Biochemist: The target is a fibroblast growth factor from teleost fish: MRLWTLPWKLLQVVLVFSRVCVCACEGERHTRNYDYMEGGDVRIRRLYSRTQWFLTIDEYGNISGTQDPNNCYSVLEIRTVSEGGVLAIKGLKSQFYISMNRSGMLQGKKDYNDSCDFKEVFLENYYTAYSSVKWTKNGREMFISLSQKGRPLKGKKTRKESVASHFIPRKCSEDEKKLA

The starting design is a 73-residue minibinder: MFEVVKLDVELFGPEEKSEGMSELLSAIEEYEKKGGKDPEKFKKKLKKIKKKLEKEGDPDLARVVIKLYAHLQ

Where do they meet?

Structural biologist: Binder helices 1 and 4 and nearby loops cover target strands bearing Y48, F122, Y126, Y127 and I168, bordered by charged R43, R45, E120, E124, R170 and K171. Every structure and binding effect here is computed, not measured.

Biochemist: Binder V5 rests against target Y126, and binder E16 forms a salt bridge with target R170. Good or bad for binding: V5W/E16Q?

Structural biologist: Very bad, the prediction says. No reliable pose emerges. Tryptophan may crowd Y126, and glutamine gives up the charge pairing, but I can't separate their effects.

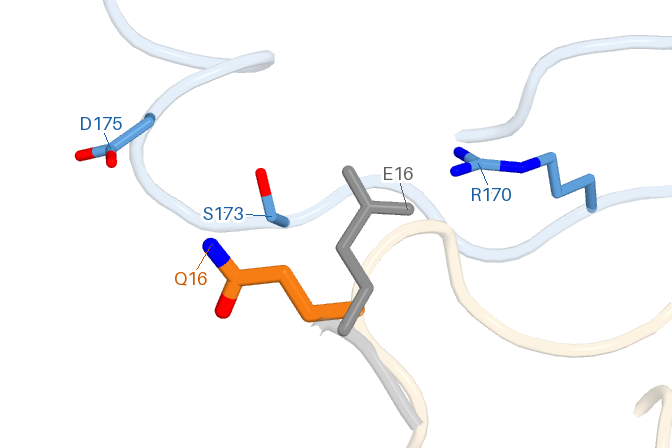
E16Q overlaid on the earlier pose near target R170, S173 and D175, with the old side chain gray, the new one orange and target residues blue. Only one of the repeated predictions is pictured each time, with dashes for its possible hydrogen bonds; the description keeps to bonds found in a majority of the models.

Biochemist: Binder L11 nestles among target Y48, I168 and R170, its backbone hydrogen-bonding to R170, while binder D58 touches target K171. Would you expect L11K/D58E to help engagement?

Structural biologist: No, it should hinder engagement severely. The binder's placement becomes uncertain. Lysine puts a positive charge in a largely greasy spot beside R170, a plausible cause, though D58E may contribute.

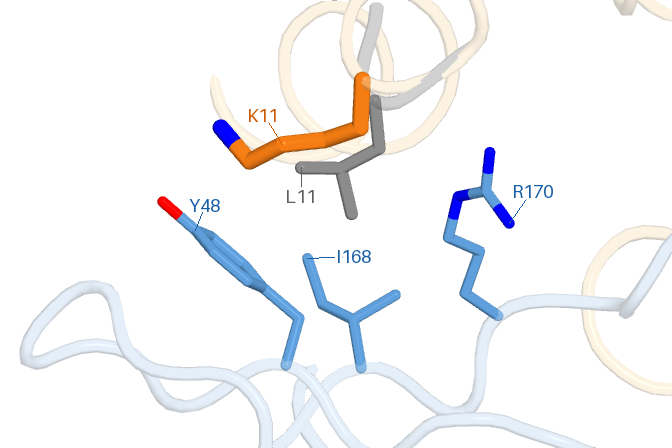
L11K on the earlier pose, with target Y48, I168 and R170.

Biochemist: Binder R63 pairs with target E120, lies against F122 and hydrogen-bonds to T128, but sits near the target's positive R43. Is R63Y likely to make the binder stickier?

Structural biologist: No, it's predicted to be far less sticky, with no dependable pose. Losing the salt bridge probably outweighs any relief from repulsion.

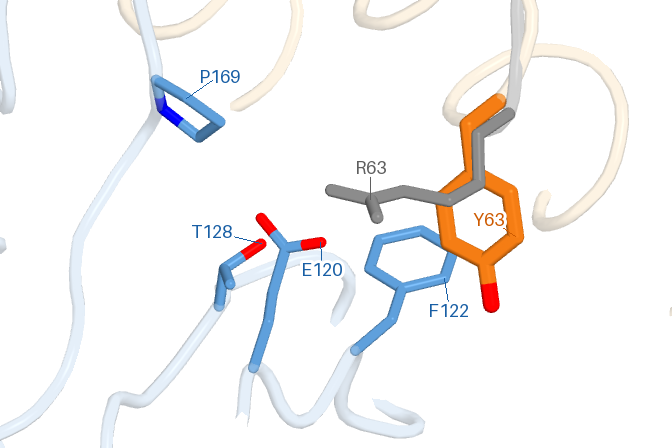
R63Y on the earlier pose, with target E120, F122, T128 and P169.

Biochemist: F12, in a binder loop, leans on target R170 and K171. Is F12A good or bad for binding?

Structural biologist: Bad, by a large predicted margin. The new contacts are uncertain, but a methyl group presumably can't replace a ring lying along those long side chains.

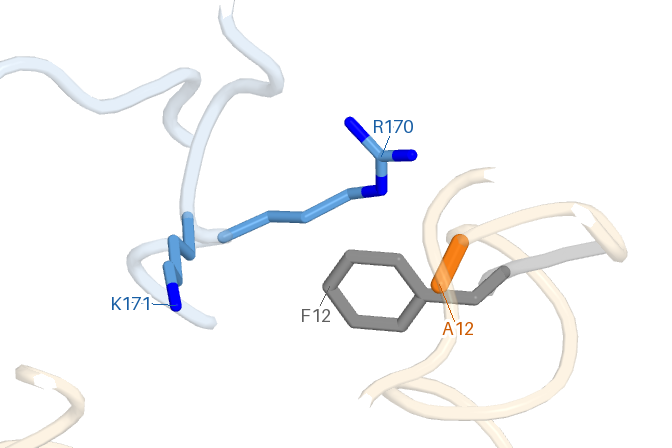
F12A with target R170 and K171.

Biochemist: K67, on binder helix 4, lies across target F122, L123, E124 and Y126, forming a salt bridge with E124. Should K67N help engagement?

Structural biologist: No, I'd expect a major setback. No convincing complex appears. Asparagine is short and neutral, so it likely sacrifices both packing and charge pairing.

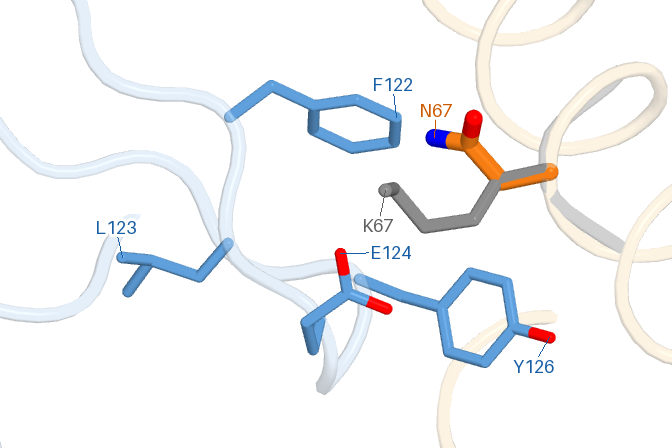
K67N on the earlier pose, with target F122, L123, E124 and Y126.

Biochemist: Binder L11 contacts target Y48, I168 and R170, and binder V64 contacts target F122 and Y126. Is L11M/V64A likely to be stickier?

Structural biologist: No, much less sticky in the prediction, and the pose is unresolved. Flexible methionine might fit less snugly, and alanine might leave a gap at the aromatic rings. Either could be responsible.

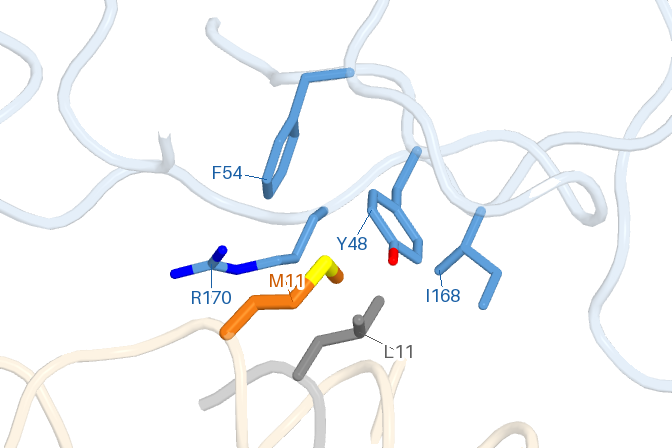
L11M with target Y48, F54, I168 and R170.

Biochemist: Binder L68 sits against target Y126. Good or bad: L68F?

Structural biologist: Very bad for predicted binding. There's no trustworthy geometry to inspect, but several binder residues already surround Y126, so another ring may not fit.

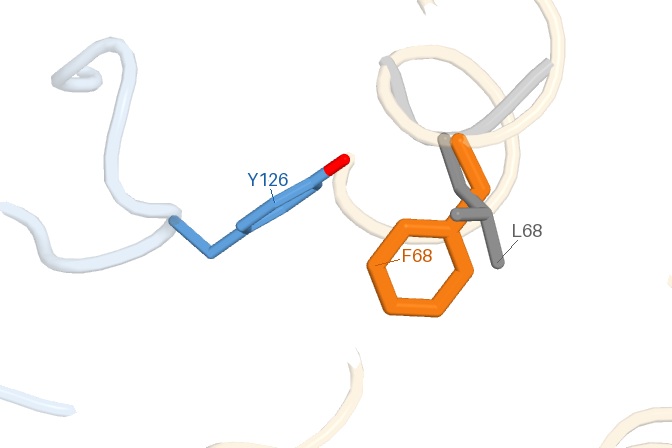
L68F on the earlier pose, with target Y126.

Biochemist: L7, on binder helix 1, touches target I168. Would you expect L7F to help?

Structural biologist: No, it should greatly hinder engagement. The binder finds no clear placement. Phenylalanine is still hydrophobic, which suggests a problem of size or shape.

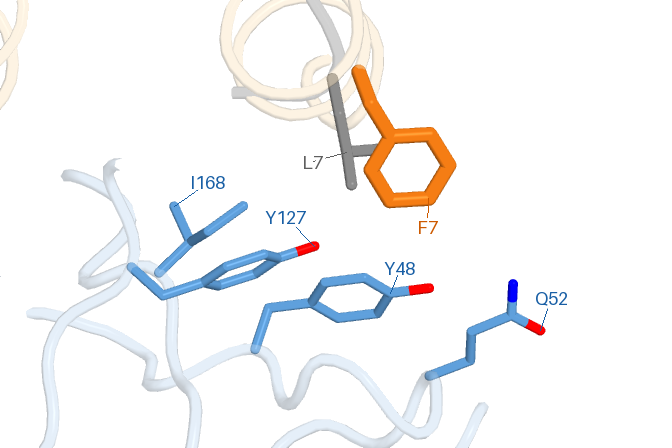
L7F on the earlier pose, with target Y48, Q52, Y127 and I168.

Biochemist: L7V/R63K changes that same contact with target I168, plus the binder arginine reaching target E120, F122 and T128. Likely stickier?

Structural biologist: No, far less sticky as modelled, without a credible pose. Valine may fall short of I168, and lysine keeps the charge but lacks arginine's flat hydrogen-bonding group. Neither mutation is tested alone.

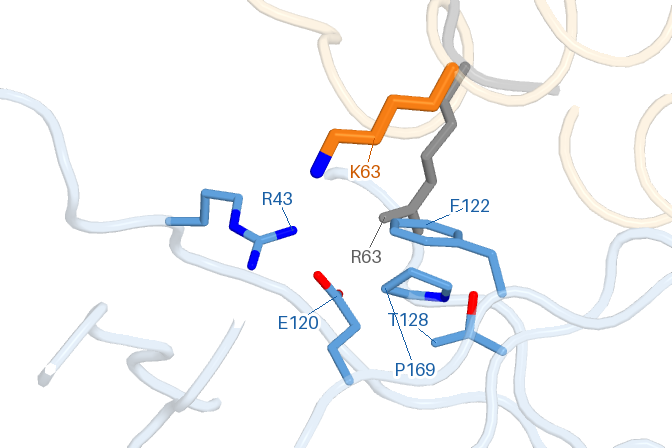
R63K with target R43, E120, F122, T128 and P169.

Biochemist: Binder loop residue P59 just grazes target R45, while binder K67 bridges to target E124. Good or bad: P59Q/K67Q?

Structural biologist: Predicted to be very bad, with the docking left uncertain. As with K67N, the missing charge could matter, though removing proline may also loosen the loop.

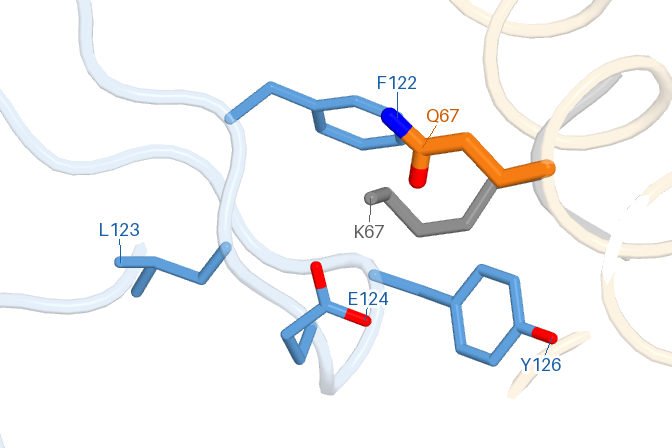
K67Q on the earlier pose, with target F122, L123, E124 and Y126.

Biochemist: Binder F12 lies along the target's positive R170 and K171. Would F12E help engagement?

Structural biologist: No, it should hurt badly, so the starting design remains the current lead. No well-defined interface emerges. Together with F12A, this suggests that a broad ring matters more here than an opposite charge.

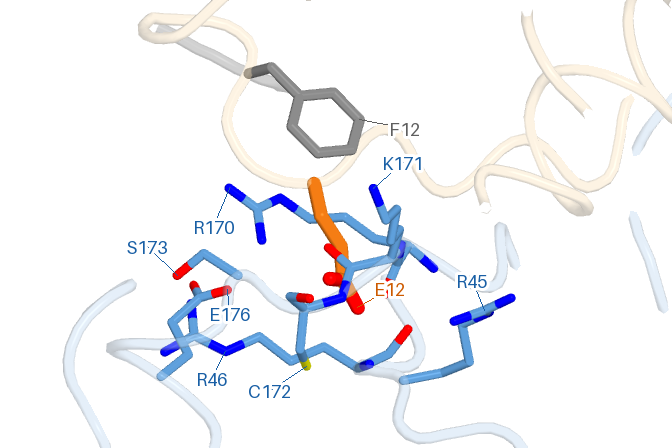
F12E on the earlier pose, with target R45, R46, R170, K171, C172, S173 and E176.

Biochemist: On binder helix 4, I66 has no lasting target contact, while H71 hydrogen-bonds to target E124 and Y126 and rests against the latter. Is I66E/H71D likely to be stickier?

Structural biologist: Yes, it's predicted to be stickier and becomes the current lead. The pose shifts, and binder R63 loses its bond to target T128. Binder D71 keeps a hydrogen bond to Y126 but sits near negative E124, and binder E66 makes no consistent contact. These contacts don't explain the gain, and neither mutation can take sole credit.

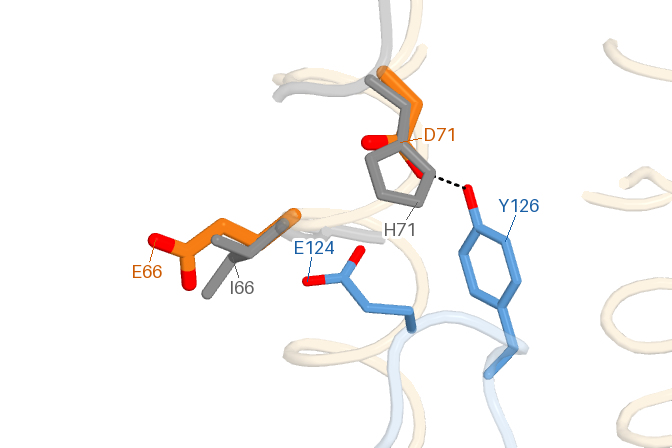
I66E/H71D with target E124 and Y126.

Biochemist: A62, also on binder helix 4, makes no regular contact with the target. Good or bad: adding A62V?

Structural biologist: Good for predicted binding, so it joins the current lead. V62 doesn't engage the target either, but binder K67 gains a hydrogen bond to the backbone of target E124, and binder L68's backbone gains one to target Y126. Perhaps the larger side chain adjusts how the helix sits.

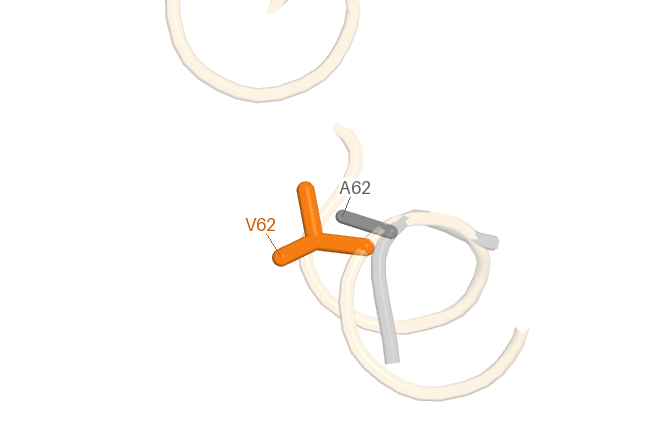
A62V, with no target residue close enough to draw.

Biochemist: D8, on binder helix 1, rests against target I168. Would you expect D8H to help engagement?

Structural biologist: Yes, it should help, and it's carried forward. In a shifted pose, H8 still touches I168 and adds a hydrogen bond to the backbone of target Y126. A mostly neutral ring probably suits that hydrophobic neighbor better than a carboxylate does.

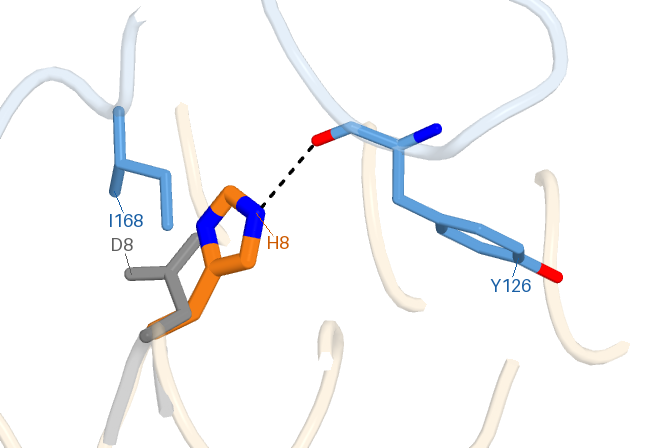
D8H with target Y126 and I168, the old binder overlaid on the new pose.

Biochemist: Binder L11 still meets target Y48, I168 and R170, and binder F12 meets target R170 and K171. Is L11E/F12W likely to be stickier?

Structural biologist: No, it's predicted to be less sticky than the current lead and is dropped. The binder moves, leaving E11 only brushing R170 and W12 against target F54 and R170. Binder E10 gains a backbone hydrogen bond to R170 and binder M21 reaches K171, but the binder loses E16's salt bridge to R170 and G57's backbone bond to K171. Losing leucine's packing may be the cost, though tryptophan could share the blame.

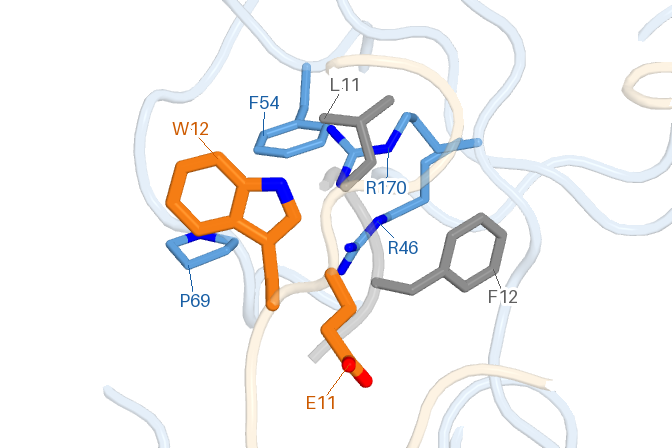
L11E/F12W with target R46, F54, P69 and R170, the old binder overlaid on the new pose.

Biochemist: F12Y adds a hydroxyl to the binder ring beside target R170 and K171. Good or bad?

Structural biologist: Neither: predicted binding is about the same, so the current lead keeps F12. Y12 preserves the packing and hydrogen-bonds to K171's backbone. As the pose shifts, binder E16 leaves the like-charged target E176, but binder E56 and G57 lose their backbone bonds to K171. The gains and losses may cancel.

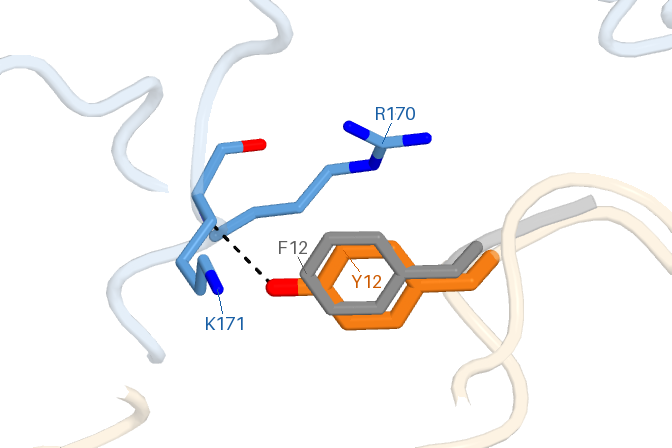
F12Y with target R170 and K171.

Biochemist: Which design comes out best overall?

Structural biologist: The one carrying D8H/A62V/I66E/H71D, predicted to bind far better than the start, with a confidently modelled interface: MFEVVKLHVELFGPEEKSEGMSELLSAIEEYEKKGGKDPEKFKKKLKKIKKKLEKEGDPDLVRVVEKLYADLQ

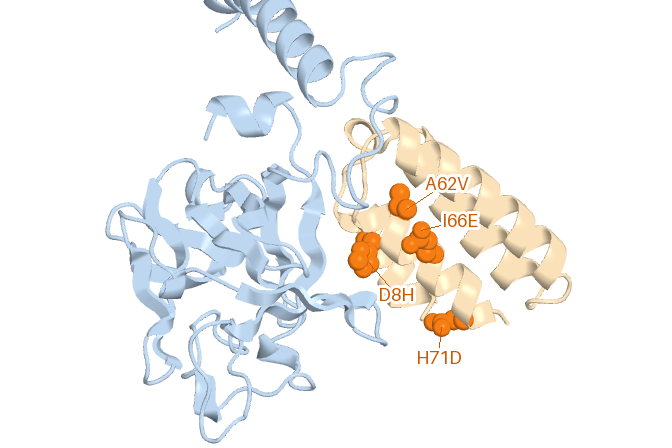
The whole final complex, with the target pale blue, the binder pale orange and side chains that differ from the start as orange spheres.

Biochemist: So what does this target want from a binder?

Structural biologist: The predictions favor closely fitted hydrophobic side chains: binder M1, V4, V5, V64 and L68 around target Y126, and binder L7 and L11 on target I168. Binder position 12 does best with phenylalanine or tyrosine along target R170 and K171, and position 8 prefers histidine to aspartate. Around that core, they favor keeping the binder-to-target salt bridges: E16 to R170, D60 to R43 and R45, R63 to E120, and K67 to E124.

On binder helix 4, they also favor V62, probably acting indirectly, and E66 with D71 as a pair. They argue against phenylalanine at binder position 7 or 68, removing the ring at 12, and neutralizing 63 or 67. Charge at 11 looks unfavorable too, though that rests on paired mutations.